A binder for this S100 protein has to cover a helical surface where greasy side chains lie among acidic, basic and uncharged polar ones. Burying nonpolar surface is generally favorable, but any polar group stripped of its water along the way needs a new partner. Every structure and outcome described here comes from computation, and none has been measured.

Target sequence: MSETQLEKCCECIINVFHQYSIRVDHFDMLSKGELKKLIEQQLPNFLKNKKDQQTIDRIFEELDKNKDQQLSFDEFINFLTRVLIATHEHIHQKEEQGQGQGQGQGQGHGHSH

Starting binder sequence: SPFSLRNPEHKRWFLKALLKSEPDSVEDVRKEGKEKGKSDEKIEELVEIVYTFHSNLIRAVLRVPDN

Computed backbone of the complex, before any changes:
């Protein structure tokens, strides 16, 4: 069986979460400190902006509703979703400011149309 | 120990996480969009990204056969 690129990404996401989480019963959990370490080591370009650090802290607080300072894997997926949206919005802002760079690189739009 | 989507327990665990996270992610995107004053149209665009992301991951996980 040939594994697709997206399937590889799913396994990588799981393995990265497991690398930084601690085990609680049969569930791996991620503390705020471990999330910060994950971001510093695995998403270093995401943290180049000082405001992105405050955004991550706020997201963690929103996700940890029961105040146990832990994120389950589904809450980590929520975090990754927020990162992807922020990255997607950032790319679109650059394309608009670049005046034609995104249009000239619109080859990536080939699968969107 | 490393996770593998070929392990049926790991696969089921990942699918459950994806299904649980989707409604929470949609809610968070709508809440943040309203707080930041985004238009309803822009918020729905972001919600579509959430659905697409989760659908693609679910589809990818289901494609991997069990050991």
């Amino acid at each position: 069986m040939s594994e697709t690129q997206l399937e590889k990404c799913c396994e990588c996401i799981i393995n990265v979460f497991h690398q930084y989480s601690i085990r609680v019963d049969h569930f791996d959990m991620l503390s705020k400190g471990e999330l910060k370490k994950l971001i510093e080591q695995q998403l270093p370009n995401f943290l180049k902006n000082k405001k992105d650090q405050q955004t991550i802290d706020r997201i963690f607080e929103e996700l940890d509703k029961n105040k146990d300072q832990q994120l389950s894997f589904d809450e980590f997926i929520n975090f990754l979703t927020r990162v992807l949206i922020a990255t997607h919005e950032h790319i679109h802002q650059k394309e608009e400011q670049g005046q034609g760079q995104g249009q000239g690189q619109g080859q990536g739009h080939g699968h969107s149309h | 120990s490393p996770f593998s989507l070929r392990n049926p327990e790991h696969k089921r665990w990942f699918l459950k996480a994806l299904l649980k996270s989707e409604p929470d992610s949609v809610e968070d995107v709508r809440k943040e969009g309203k707080e930041k004053g985004k238009s309803d149209e822009k918020i729905e665009e972001l919600v579509e990204i959430v659905y697409t992301f989760h659908s693609n991951l679910i589809r990818a996980v289901l494609r991997v056969p069990d050991n």

The binder is a 67-residue miniprotein with two helices. Each variant is made from, and compared with, the current lead, meaning the best design so far. At first, that is the starting sequence.

## Variant 1: L19R

The substitution L19R, in the binder's first helix, has a negative predicted effect. L19 has no consistent partner on the target, yet with arginine the binder cannot be placed reliably. Direct contacts do not explain this; the leucine may support the binder's own fold.

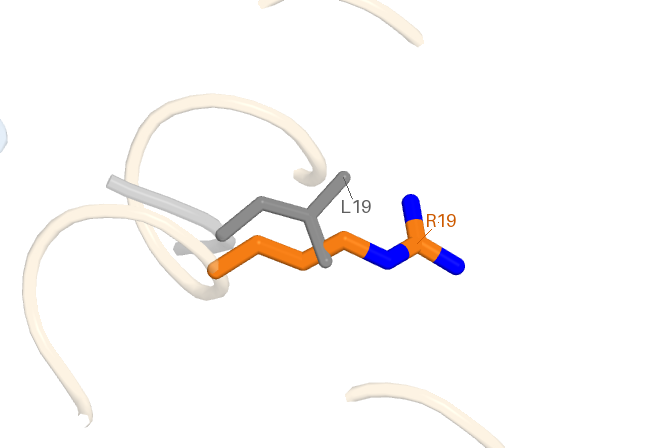
L19R, with the old side chain gray and the new one orange; target residues, blue in these close-ups, are too distant to appear here. Throughout, dashed lines are the polar contacts of just the one model drawn; the text goes by what most predictions agree on, which may be fewer bonds.

## Variant 2: L46V

With L46V in the second helix, predicted affinity falls. The leucine rests against target I85 and E89, whereas the valine variant has no dependable binding mode. Valine is shorter and branches right beside the backbone, so it may reach those residues poorly.

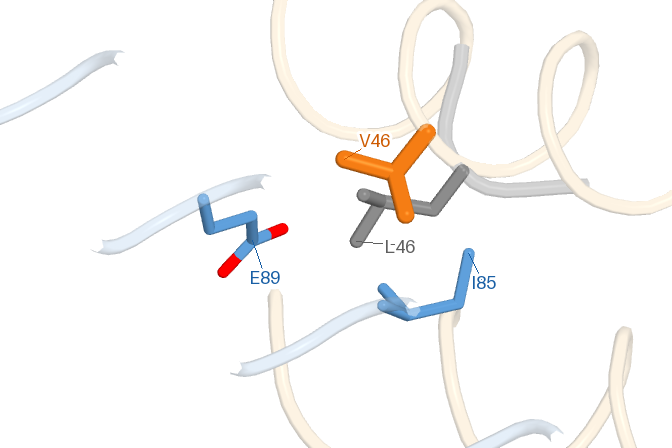
L46V beside target I85 and E89.

## Variant 3: W13Q, A17I and L46V

Combining W13Q and A17I in the first helix with L46V lowers predicted affinity. In the current lead, W13 and A17 both cover target F73, A17 also meets D74, and L46 lies on target I85 and E89. The variant's placement is uncertain. Losing an aromatic ring or crowding the alanine's space could hurt, but L46V is already unfavorable alone, so neither can be blamed separately.

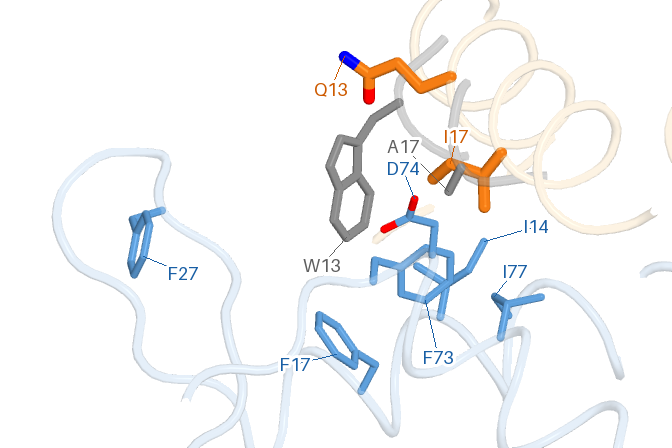
A17I and W13Q among target residues including I14, F73, D74 and I77.

## Variant 4: F3N

The predicted effect of F3N, in the binder's N-terminal loop, is negative. The phenylalanine ring lies against target I14, and with asparagine no clear complex emerges. A small polar amide is probably a poor cover for that hydrocarbon side chain.

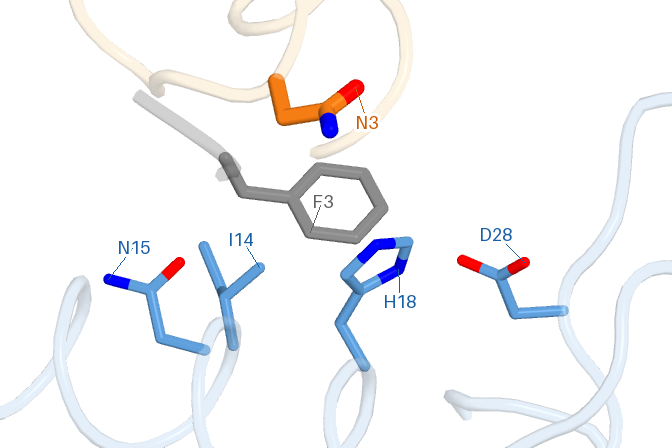
F3N overlaid on the current lead's pose, near target I14, N15, H18 and D28.

## Variant 5: L46P

Predicted affinity falls with L46P. The leucine's packing on target I85 and E89 gives way to an unresolved arrangement. Proline lacks the backbone amide hydrogen that a helix uses for hydrogen bonding, so it may distort the second helix as well as shorten the side chain's reach.

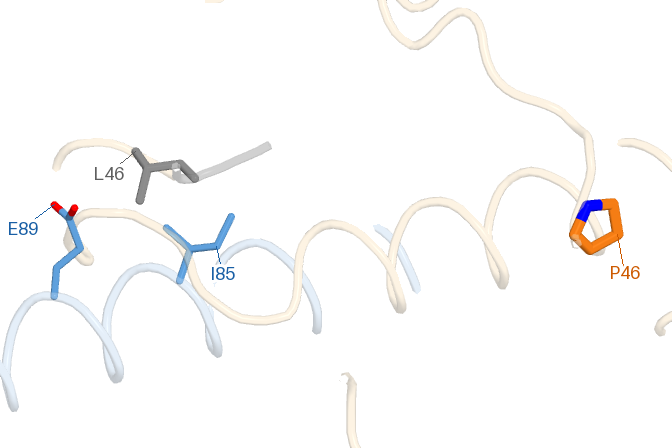
L46P superposed on the current lead's pose, with target I85 and E89.

## Variant 6: S25N

S25N, in the first helix, reduces predicted affinity. The serine hydrogen-bonds to target N78 and sits against T81, while the asparagine variant finds no convincing fit. Asparagine can form hydrogen bonds too, so the likely problem is its greater size or different geometry.

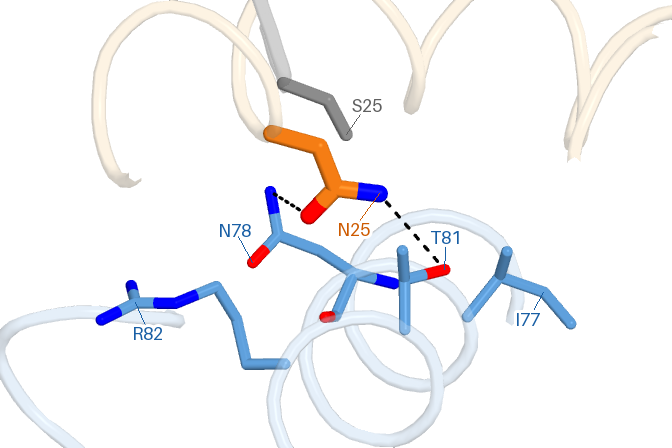
S25N with target I77, N78, T81 and R82.

## Variant 7: F3E

Placing glutamate in the N-terminal loop, F3E, has a negative predicted effect. The ring that covers target I14 is gone, and the binder's position becomes doubtful. Both a neutral amide and an acid fare poorly here, which suggests that the loss of nonpolar surface is the common cost.

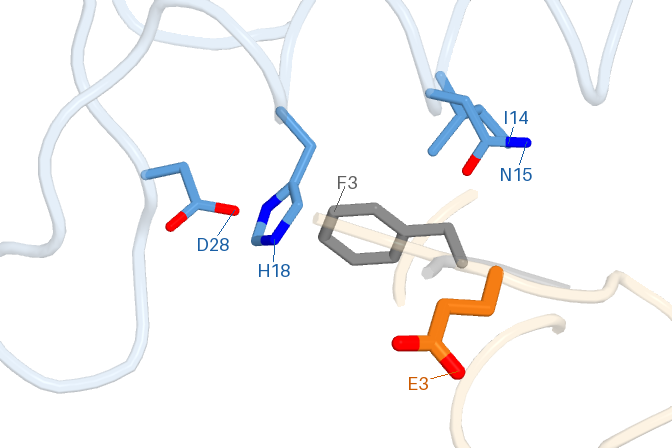
F3E laid over the current lead's pose, near target I14, N15, H18 and D28.

## Variant 8: T52K

T52K leaves predicted affinity about the same. Neither threonine nor lysine engages the target consistently from this spot on the second helix, which may be why a new charge is tolerated. Binder I49 picks up contact with target I85, without evident benefit. The starting design remains the current lead.

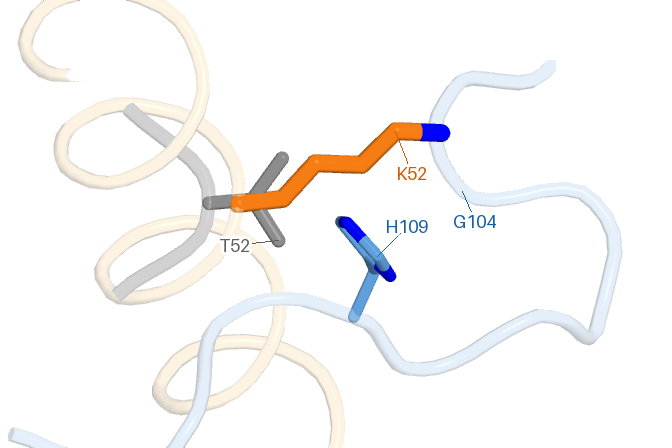
T52K with target G104 and H109.

## Variant 9: L46M, L57Q and R63L

Together, L46M, L57Q and R63L lower predicted affinity. Along the current lead's second helix, L46 meets target I85 and E89, L57 covers target C10, and R63 lies against target T4 and E7, forming a salt bridge with the latter. The variant cannot be positioned with confidence. Leucine cannot keep that bridge and glutamine makes a nonpolar contact polar, but the individual costs are unknown.

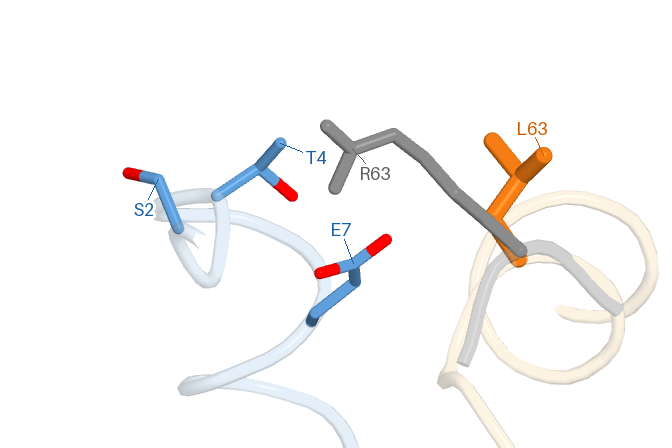
R63L overlaid on the current lead's pose, with target S2, T4 and E7.

## Variant 10: F53R

For F53R, the predicted effect is negative. F53 extends from the second helix onto target T81 and L84; with arginine, no trustworthy interface remains. The charged group probably pays too much for leaving water at this largely nonpolar patch.

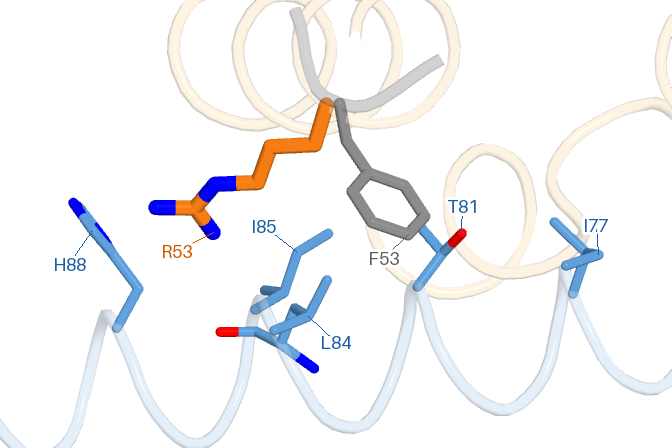
F53R superposed on the current lead's pose, among target I77, T81, L84, I85 and H88.

## Variant 11: N56A

With N56A, predicted affinity rises. Both asparagine and alanine only graze target L6, although elsewhere binder W13 gains contact with target H18. Alanine favors helices much more than asparagine does, so the benefit may come from a steadier second helix. This variant becomes the current lead.

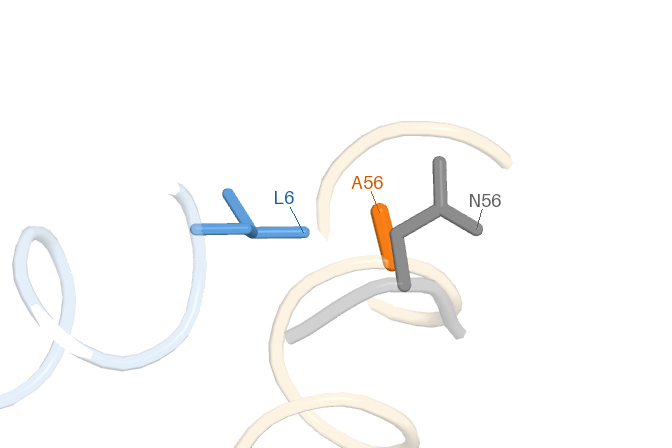
N56A beside target L6.

## Variant 12: F3H, A17Y and V50Y

The combination of F3H, A17Y and V50Y makes predicted affinity fall sharply. In the current lead, F3 lies on target I14 and H18 and makes a backbone hydrogen bond to N15. Binder A17 meets target F73 and D74, and V50 meets target T81. The variant has no well-defined binding mode. Tyrosines may overfill the spaces of smaller residues, and histidine is more polar than phenylalanine, but these effects cannot be separated.

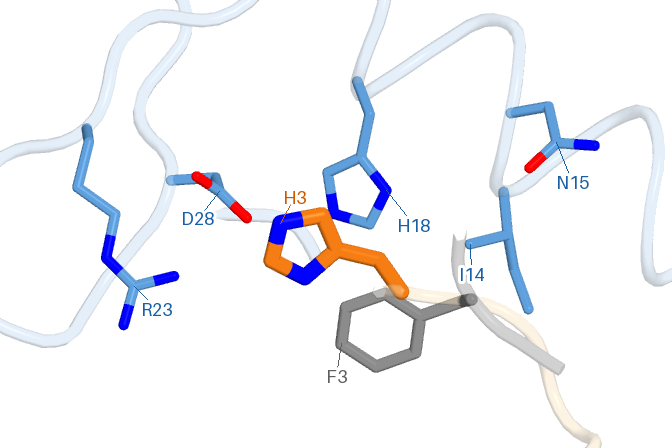
F3H with target I14, N15, H18, R23 and D28.

## Variant 13: V50A

V50A, in the second helix, has a positive predicted effect. Valine presses against target T81, whereas alanine only brushes it, and binder V29 now reaches target I85. A smaller, helix-friendly residue may let the surrounding surfaces settle together, so reducing a contact need not be a loss. V50A joins N56A in the current lead.

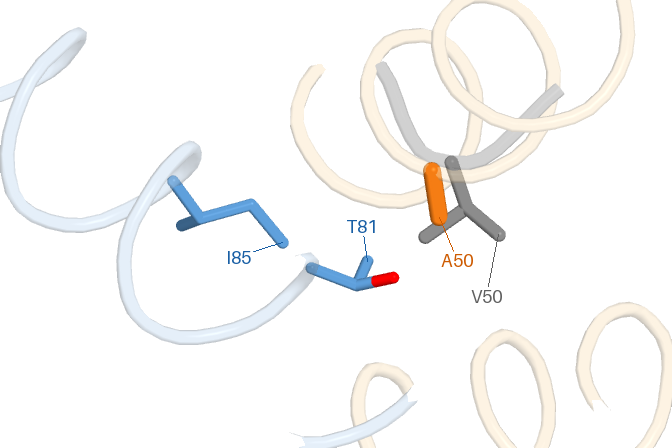
V50A beside target T81 and I85.

## Variant 14: E32L

The predicted effect of E32L is strongly negative. E32, in the first helix, forms a salt bridge with target R82. Leucine cannot pair with that charge, and the variant's position on the target is unclear. The bridge plausibly helps to orient the current lead.

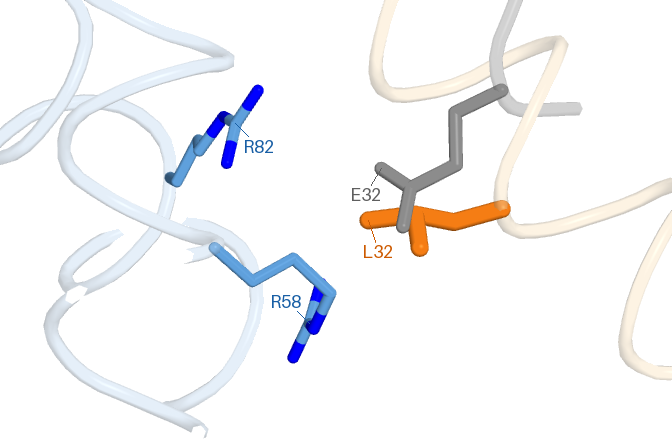
E32L with target R58 and R82.

## Variant 15: F14M

Predicted affinity drops steeply with F14M. From the first helix, phenylalanine spans target C10, F73 and I77, while methionine keeps only F73. Binder I49 also loses its contact with target L84. Hydrophobicity alone seems insufficient here: a broad, rigid ring probably fills this space in a way that a slender, flexible chain cannot.

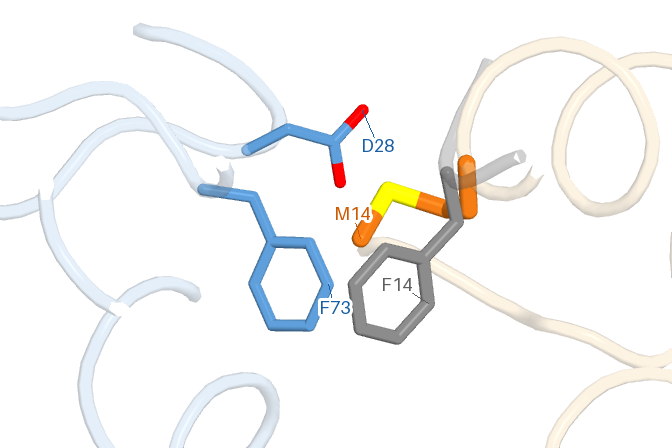
F14M near target D28 and F73, with the earlier binder laid onto the variant's pose.

## Variant 16: I49T

I49T lowers predicted affinity. The isoleucine, on the second helix, fits against target L84, I85 and H88, but threonine retains only I85. Farther along, binder H54 parts from target I77. A shorter side chain bearing a hydroxyl likely covers this patch less well.

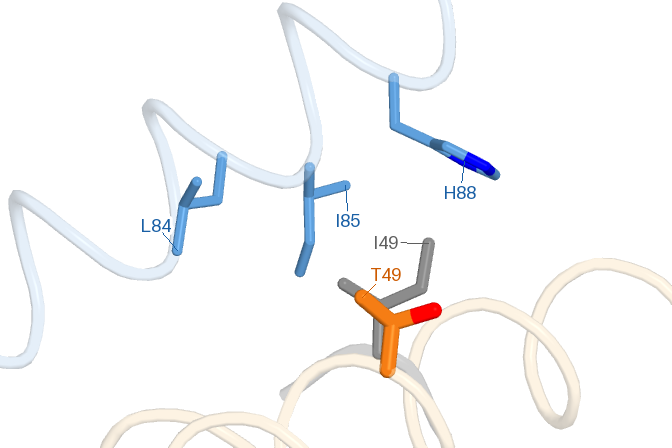
I49T with target L84, I85 and H88.

## Variant 17: S1G, E32L and L46N

When S1G, E32L and L46N are made together, predicted affinity rises. The binder's first residue has no lasting target contact in either form. Position 32 trades its salt bridge with target R82 for packing on target E62. Where L46 simply rests on target E89, N46 hydrogen-bonds to it and also meets I85.

The surroundings shift too. Binder K38 replaces K42 as the salt-bridge partner of target E89, while binder F14 and V29 lose contact with target I77 and I85, respectively.

E32L alone is strongly unfavorable in the same lead, so its effect evidently depends on its companions. Asparagine branches at the same carbon as leucine and may preserve a reach that valine and proline lack, while adding a polar partner for E89. Still, no variant isolates its contribution. All three substitutions enter the current lead.

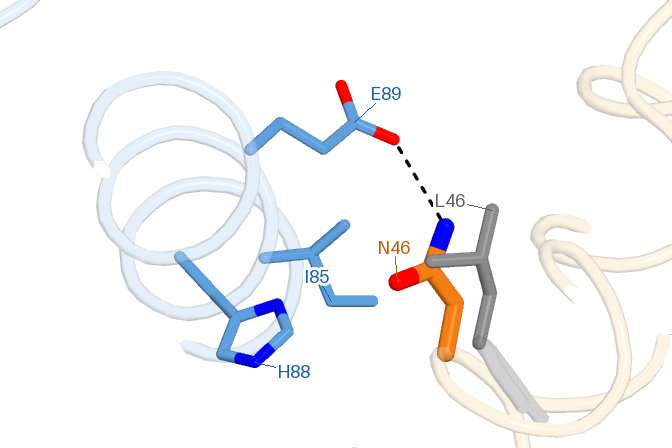
L46N with target I85, H88 and E89.

## Variant 18: I58R

Predicted affinity is essentially unchanged by I58R. Neither side chain at this second-helix position holds a contact with the target. Elsewhere, binder D24, L57 and A60 gain contacts with target K65, I13 and E7, respectively, but these bring no clear advantage, and the substitution is not kept.

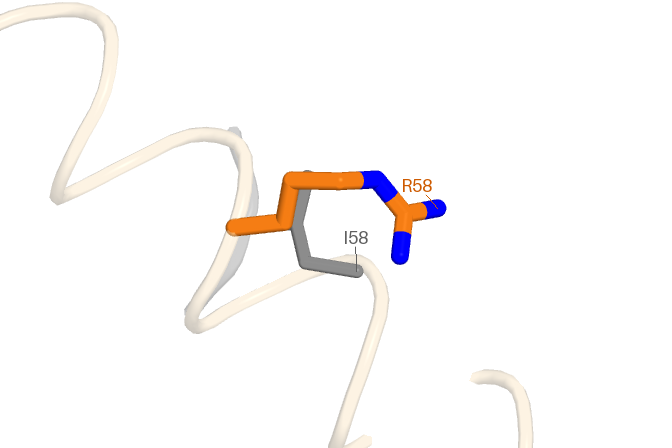
I58R in the binder, with no target residue near enough to be drawn.

## The final design and what the target favors

The best design overall is variant 17, which carries S1G, E32L, L46N, V50A and N56A. Its predicted affinity is far above that of the starting design, and its interface is modelled with confidence.

Final binder sequence: GPFSLRNPEHKRWFLKALLKSEPDSVEDVRKLGKEKGKSDEKIEENVEIAYTFHSALIRAVLRVPDN

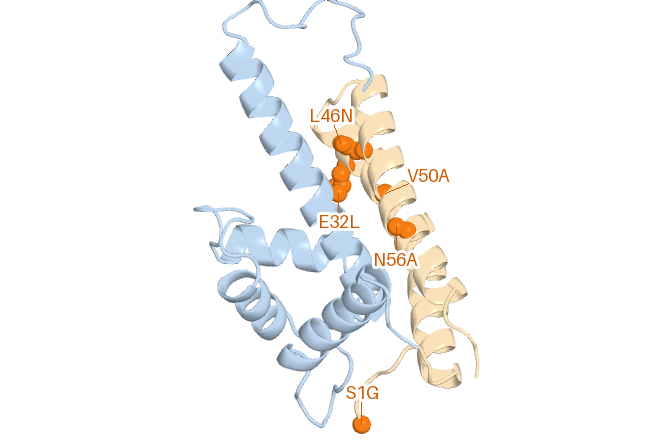
The whole final complex, with the target pale blue, the binder pale orange and the side chains that differ from the start as orange spheres.

The predictions favor a binder that covers the target's nonpolar patches with large, well-fitting side chains. Binder F3 lies on target I14, F14 on C10, I14 and F73, I49 on L84, I85 and H88, and F53 on L80, T81 and L84. Binder W13, A17 and L57 add to this surface, although they are only tested in combinations. Small residues are preferred nearby: alanine at binder positions 50 and 56, and serine at 25 for its hydrogen bond to target N78.

Around this core, the best model pairs polar groups. Binder K20 meets target D74, D28 meets target K65 and N78, and K38 and N46 share target E89. Leucine at binder position 32 is favored only in the company of S1G and L46N.

The predictions argue against polar or charged replacements for binder F3, I49 and F53, methionine in place of F14, arginine at 19, asparagine at 25, and valine or proline at 46. They also disfavor removing the salt bridge to target R82 without compensating changes.